User: The target is LPS-assembly lipoprotein LptE.

Target sequence: MLKINLLAIMVTILSSCGFHTPYTNSTINASITSNRNNIFANELQKHFNQNMHKILVIQVGTENQNQRTVSYTSSNEASSYTLNLNIPIKVFNHNKKLLLSKTFSANTYLNKIDAYQANRLQIEEGYQQLRRLIIRQLLRRLYKLNEN

Starting binder: NNMTPEEIERAMRAVIRKSNSLSQLIHDIEQRSDPGDEDAQELLRFLRGILAALYAKIFYLASQ

Predicted complex (target, then binder):
Amino acid sequence: MLKINLLAIMVTILSSCGFHTPYTNSTINASITSNRNNIFANELQKHFNQNMHKILVIQVGTENQNQRTVSYTSSNEASSYTLNLNIPIKVFNHNKKLLLSKTFSANTYLNKIDAYQANRLQIEEGYQQLRRLIIRQLLRRLYKLNEN
Amino acid sequence: NNMTPEEIERAMRAVIRKSNSLSQLIHDIEQRSDPGDEDAQELLRFLRGILAALYAKIFYLASQ
Repeated sequence: MLKINLLAIMVTILSSCGFHTPYTNSTINASITSNRNNIFANELQKHFNQNMHKILVIQVGTENQNQRTVSYTSSNEASSYTLNLNIPIKVFNHNKKLLLSKTFSANTYLNKIDAYQANRLQIEEGYQQLRRLIIRQLLRRLYKLNEN
Repeated sequence: NNMTPEEIERAMRAVIRKSNSLSQLIHDIEQRSDPGDEDAQELLRFLRGILAALYAKIFYLASQ
């Protein structure tokens, strides 16, 4: 039993190439407004066709990133933390009517990699995972709006 | 030894993504299991071994 379960877990880990496919089976198109250098907005743009008519305007607010230490080593150094990402988002129709105003949120738990450059990359990859999760949440809400 | 710095970073990010997912799985199991749950504790020992191997690979890549 345990060996079979461990094999299934190994396959899951190997197949998780670090991404989740966006939920985008609709014909919804949008333009995106944000502050300069907004990573979430740049990632979100990839889900829309910039050469077609844009029905919605998605206003992306500033990312609020928060890292909180949740455990320590015996020498009182951080050994794990939670990453939280909060992104305020407003969606308007073509008549500038507000359709949605919500702060989208996601979090994850990380065991600290005890090497400075690797830990920096670990945190970057953690926030990128959270952006993908929030994009999926947003696209699902946009799909519901289009269905009425 | 023929990897460029860019190839090394790309490989390291891929291993880090896997280690982040495994860390979350280990955390979830730890939160919902007791120390007396021997099946869960055996699973945790195995997963922690895999995580240690992923960290060793990250450390190796970082040393290039």

All complexes here are computer models, and the binding outcomes are predicted from them rather than measured.

What does F59M do in the binder?

Reply: F59M is predicted to improve binding. F59 has no consistent partner, whereas M59 rests against the target's loop residue A115, and binder Y55 gains packing against target N111. The flexible methionine may fit this loop more easily than a rigid ring. This design becomes the incumbent.

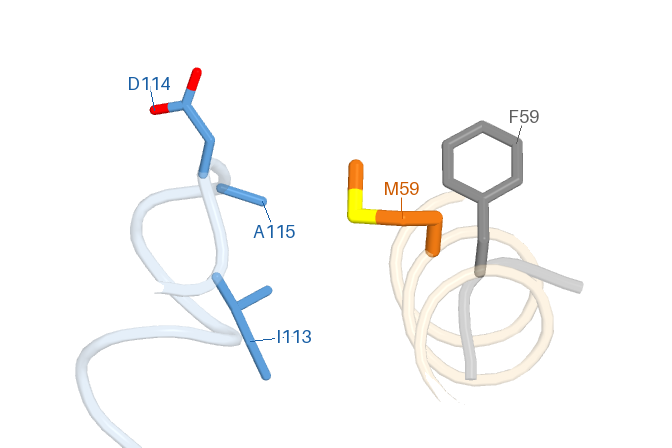
F59M with target I113, D114 and A115, showing the old side chain in gray, the new one in orange and target residues in blue. Dashes in these pictures mark polar contacts in a single prediction; the text counts only contacts that most of the models share.

User: How does F46I fare?

Reply: It is predicted to be tolerated, with no gain. Binder F46 lies against target M10, and isoleucine gives up that contact, which suggests it contributes little. The incumbent stays.

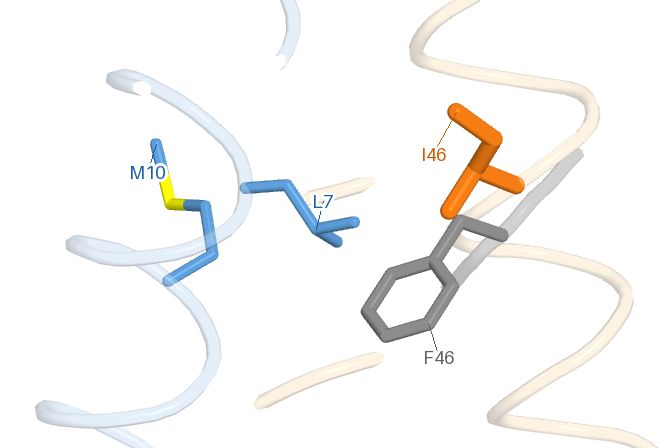
F46I with target L7 and M10.

User: What about S63A?

Reply: S63A is predicted to be neutral. Neither serine nor alanine engages the target from this spot near the end of the binder's second helix, so the edit is not kept.

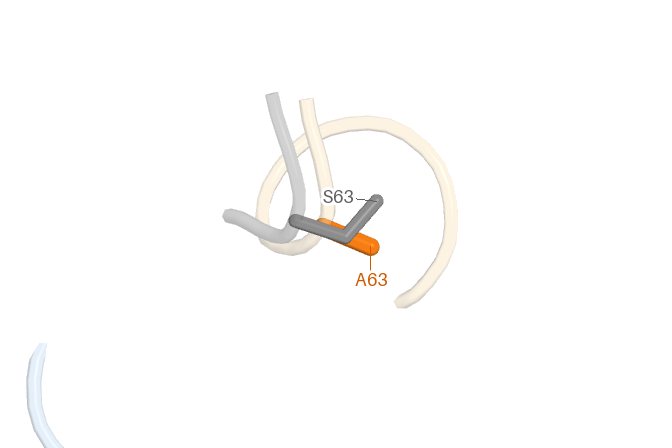
S63A, with no target residue near enough to draw.

User: And Y55E?

Reply: Predicted binding is about the same. Binder Y55 packs against target N111 and I113 and hydrogen-bonds to the N111 backbone, while glutamate only grazes N111. A new hydrogen bond from binder N20 to target Q122 may offset the loss. The incumbent keeps Y55.

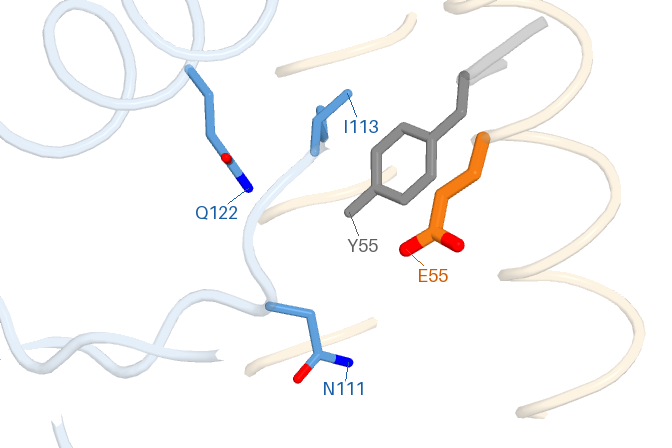
Y55E with target N111, I113 and Q122.

User: What happens with R13D?

Reply: R13D is predicted to be severely damaging. R13, on the binder's first helix, packs against target L121 and E125 and forms salt bridges with E124 and E125, despite the target's positive R120 nearby. The edited binder cannot be placed reliably, so its contacts are unknown, but aspartate plausibly turns attraction to this acidic patch into repulsion. R13 stays.

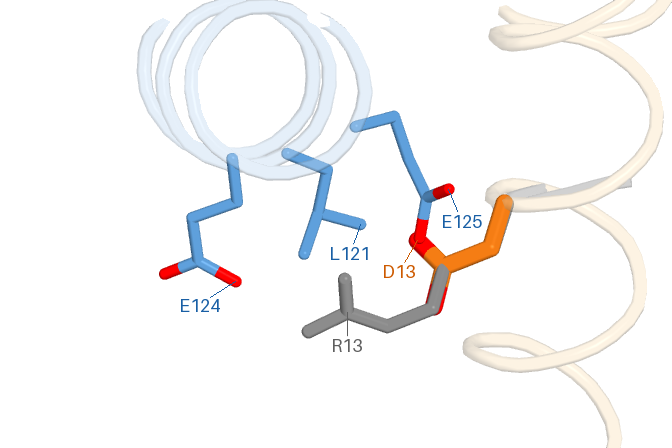
R13D overlaid on the incumbent's pose, with target L121, E124 and E125.

User: What does I16T do?

Reply: It is predicted to impair binding greatly. Binder I16 sits against target L121, Q122 and E125, and threonine loses L121. Binder E9 also loses L121, and new packing of binder E42 and I50 against target L2 and M10, respectively, does not compensate. A smaller, polar side chain probably covers the target's leucine poorly. The edit is dropped.

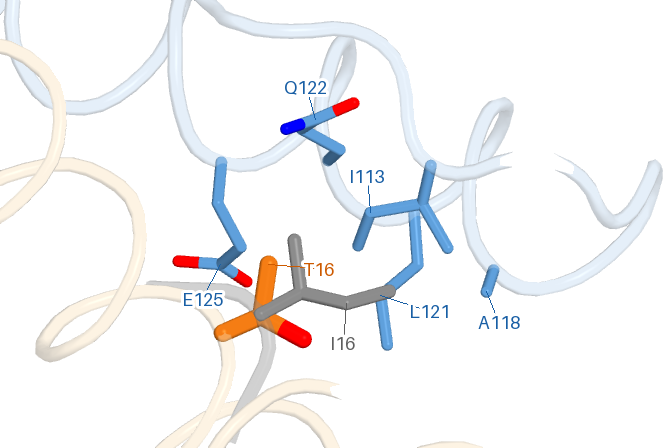
I16T with target I113, A118, L121, Q122 and E125.

User: How does the F46Y design compare?

Reply: F46Y is predicted to be tolerated. Tyrosine meets target M10 as phenylalanine does, and its hydroxyl finds no evident partner. The incumbent is unchanged.

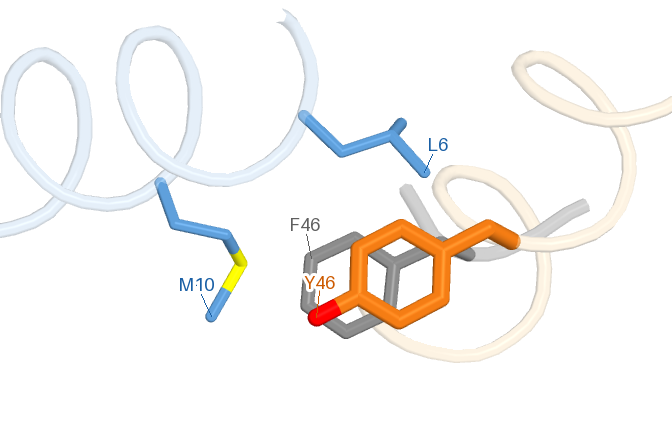
F46Y with target L6 and M10.

User: And R17L?

Reply: This edit is predicted to impair binding. Binder R17 packs against target E125 and forms a salt bridge with it, whereas leucine only brushes target E125 and R132. Binder S23 gains a hydrogen bond to target N111, apparently too little to replace the charge pair. R17 remains.

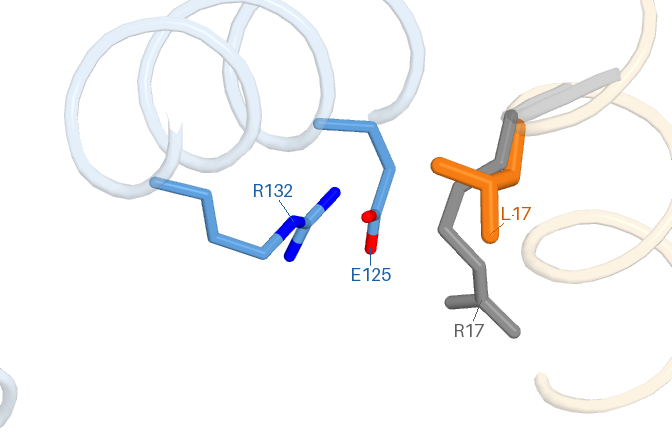
R17L with target E125 and R132.

User: What about F46L?

Reply: No real change in binding is predicted. Leucine loses the ring's contact with target M10, as isoleucine does, again suggesting that it is dispensable. The incumbent stands.

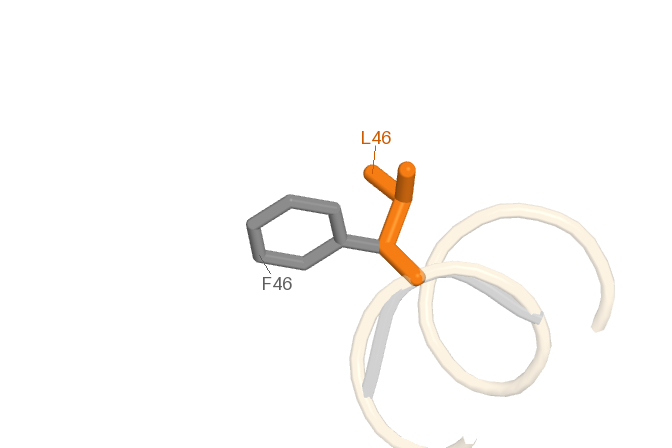
F46L with the old binder overlaid on the new pose and no target residue near enough to draw.

User: How does R17A fare?

Reply: R17A is predicted to be damaging and is set aside. Alanine hardly reaches target E125 and cannot form the salt bridge. Since both a large and a small nonpolar replacement fall short, arginine's charge and reach are the likely assets.

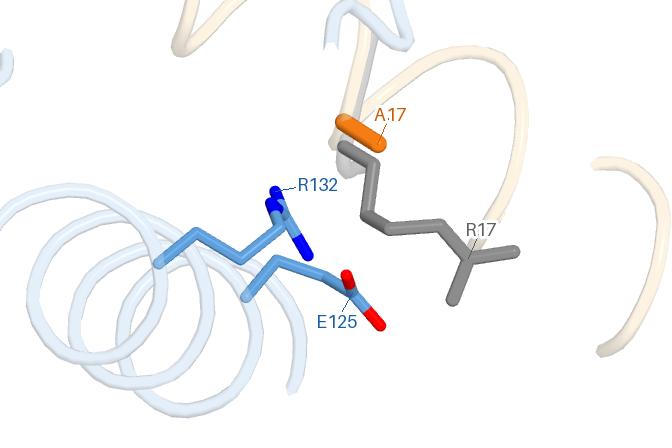
R17A with target E125 and R132.

User: What happens with L51E?

Reply: L51E is predicted to be advantageous. L51, on the binder's second helix, only skims target N111, while glutamate hydrogen-bonds to it. Binder I16 gains packing against target I113, and binder N20 gains a hydrogen bond to target Q122. Binder Y55 leaves target N111 and bonds to the backbone of target D114. A polar residue may suit this loop better than leucine. This design is the new incumbent, carrying F59M and L51E.

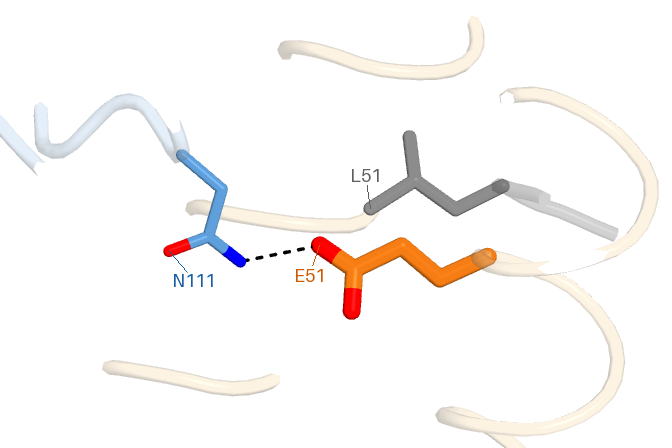
L51E with target N111.

User: What does E9F do?

Reply: It is predicted to impair binding. Phenylalanine lies against target L121, as binder E9 does, but the binder's arginines suffer: R13 loses its packing against target L121, and R17 loses its packing against target E125 and sits near the target's positive R132. The bulky ring may disturb how the first helix settles. E9 is retained.

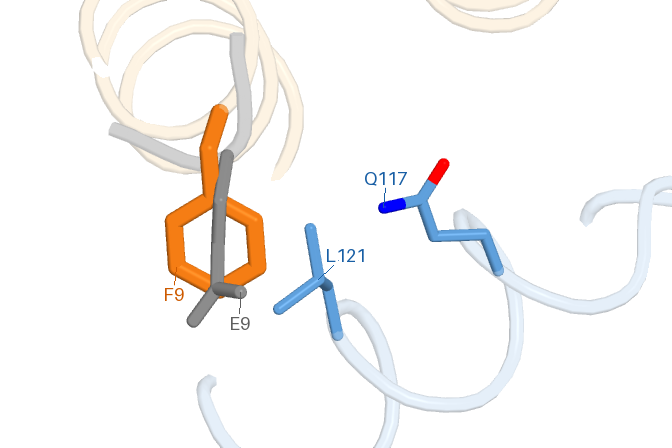
E9F with target Q117 and L121.

User: And S23A?

Reply: S23A is predicted to be tolerated. Binder S23 makes only glancing contact with target Y109 and N111, and alanine packs against N111 without evident benefit. The incumbent keeps serine.

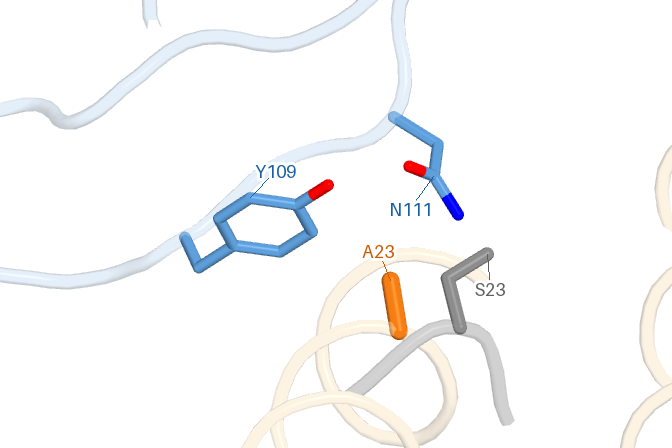
S23A with target Y109 and N111.

User: How does F46L fare on the current incumbent?

Reply: It is again predicted to be neutral and is not adopted. In this design, phenylalanine and leucine both merely graze target M10, so there is little to lose.

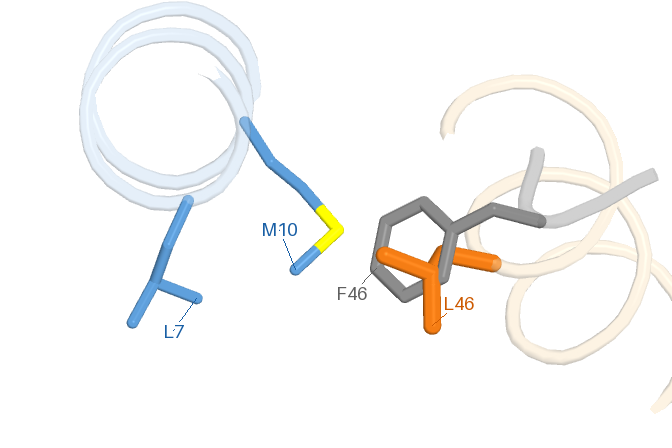
F46L with target L7 and M10.

User: What about S19Y?

Reply: S19Y is predicted to improve binding. S19, on the binder's first helix, has no lasting contact with the target. Tyrosine packs against target N111 and I113 and hydrogen-bonds to the side chain and backbone of N111, while binder Q24 gains packing against target Y109. The larger residue seems to span a gap that serine cannot. S19Y joins F59M and L51E in the incumbent.

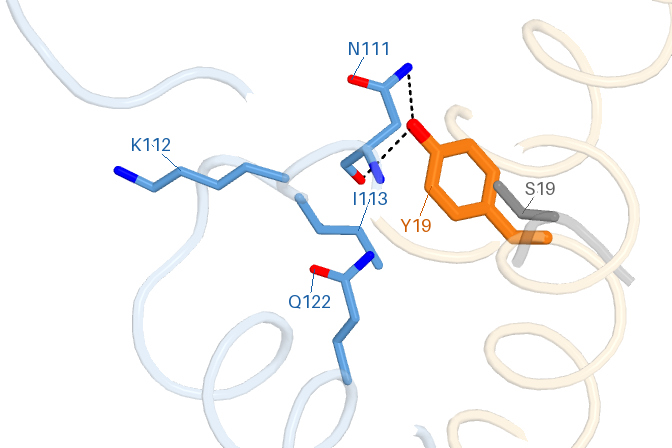
S19Y with target N111, K112, I113 and Q122.

User: How does the L25V design compare?

Reply: Binding is predicted to stay level. Unlike binder L25, valine packs against target I13. Binder Q24 gains a hydrogen bond to target Q129, but binder N20 loses its bond to the backbone of target Q122, so the changes may cancel. The incumbent stays.

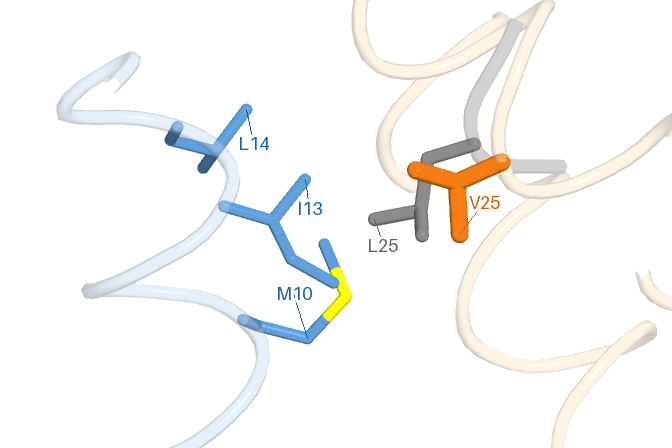
L25V with target M10, I13 and L14.

User: What happens with I16Y?

Reply: I16Y is predicted to be highly damaging. Binder I16 now nestles among target I113, A118, L121, Q122 and E125. With tyrosine, no trustworthy arrangement of the complex emerges, so new contacts cannot explain the result, though the ring is probably too large for the space. I16 is kept.

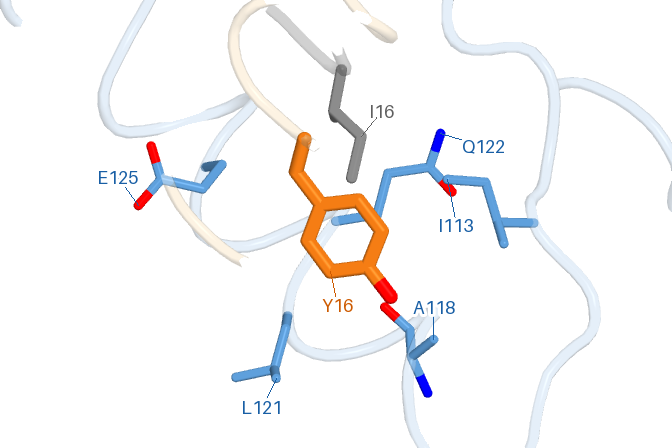
I16Y with target I113, A118, L121, Q122 and E125.

User: And E42P?

Reply: It is predicted to be tolerated. Binder E42 has no stable target contact, and proline only brushes target K3. Proline can disrupt a helix, but neither cost nor benefit shows here, and the incumbent holds.

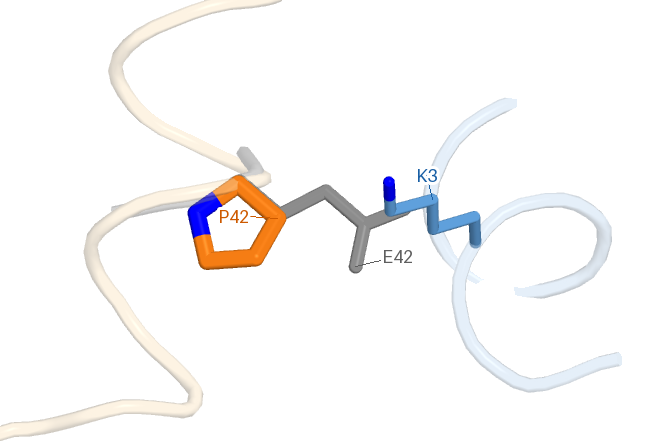
E42P with target K3.

User: What does E51S do?

Reply: E51S is predicted to leave binding about the same. Serine loses the hydrogen bond to target N111, and binder Y19 loses its bonds to that residue too, while binder S23 gains packing there. The benefit of L51E may therefore owe more to replacing leucine with a polar residue than to a particular bond, and Y19 may help mainly through packing. The incumbent keeps E51.

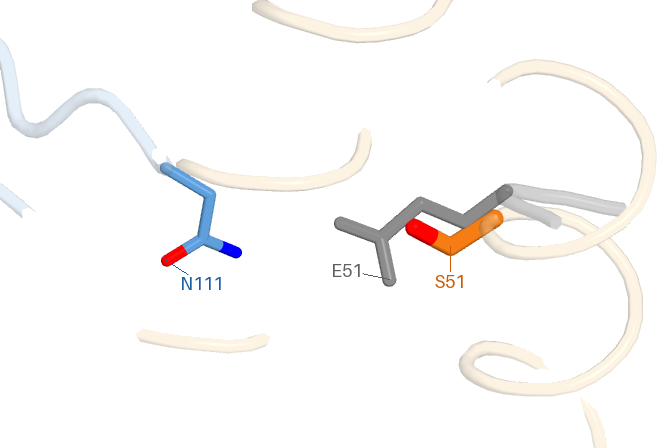
E51S with target N111.

User: Which design is best overall, and what does this target want from a binder?

Reply: The best design carries F59M, L51E and S19Y. It is predicted to bind far better than the start, and its interface is modelled with confidence.

Final binder: NNMTPEEIERAMRAVIRKYNSLSQLIHDIEQRSDPGDEDAQELLRFLRGIEAALYAKIMYLASQ

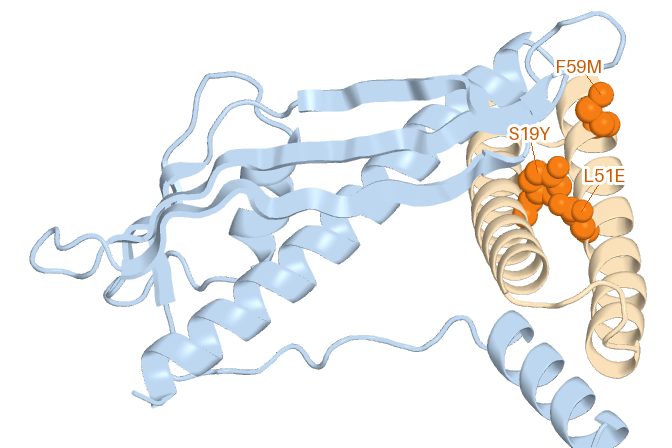
The final complex, with the target in pale blue, the binder in pale orange and side chains that differ from the start as orange spheres.

The predictions favor long, positive side chains at binder positions 13 and 17, facing the acidic patch of target E124 and E125. At binder position 16 they favor a medium-sized hydrophobic residue such as isoleucine, fitted between target I113 and L121.

Along the target loop from N111 to A115, they favor tyrosine at binder position 19, a polar residue at 51 and methionine at 59. Binder M12, N20, Q24, H27, D39 and I58 also contact the target, but no edit tests them. Binder positions 23, 25, 42, 46, 55 and 63 accept the replacements tried without predicted gain.

The edits to avoid, by these predictions, lie on the binder's first helix: reversing the charge at 13, removing it at 17, putting a small polar residue or a bulky ring at 16, and placing phenylalanine at 9.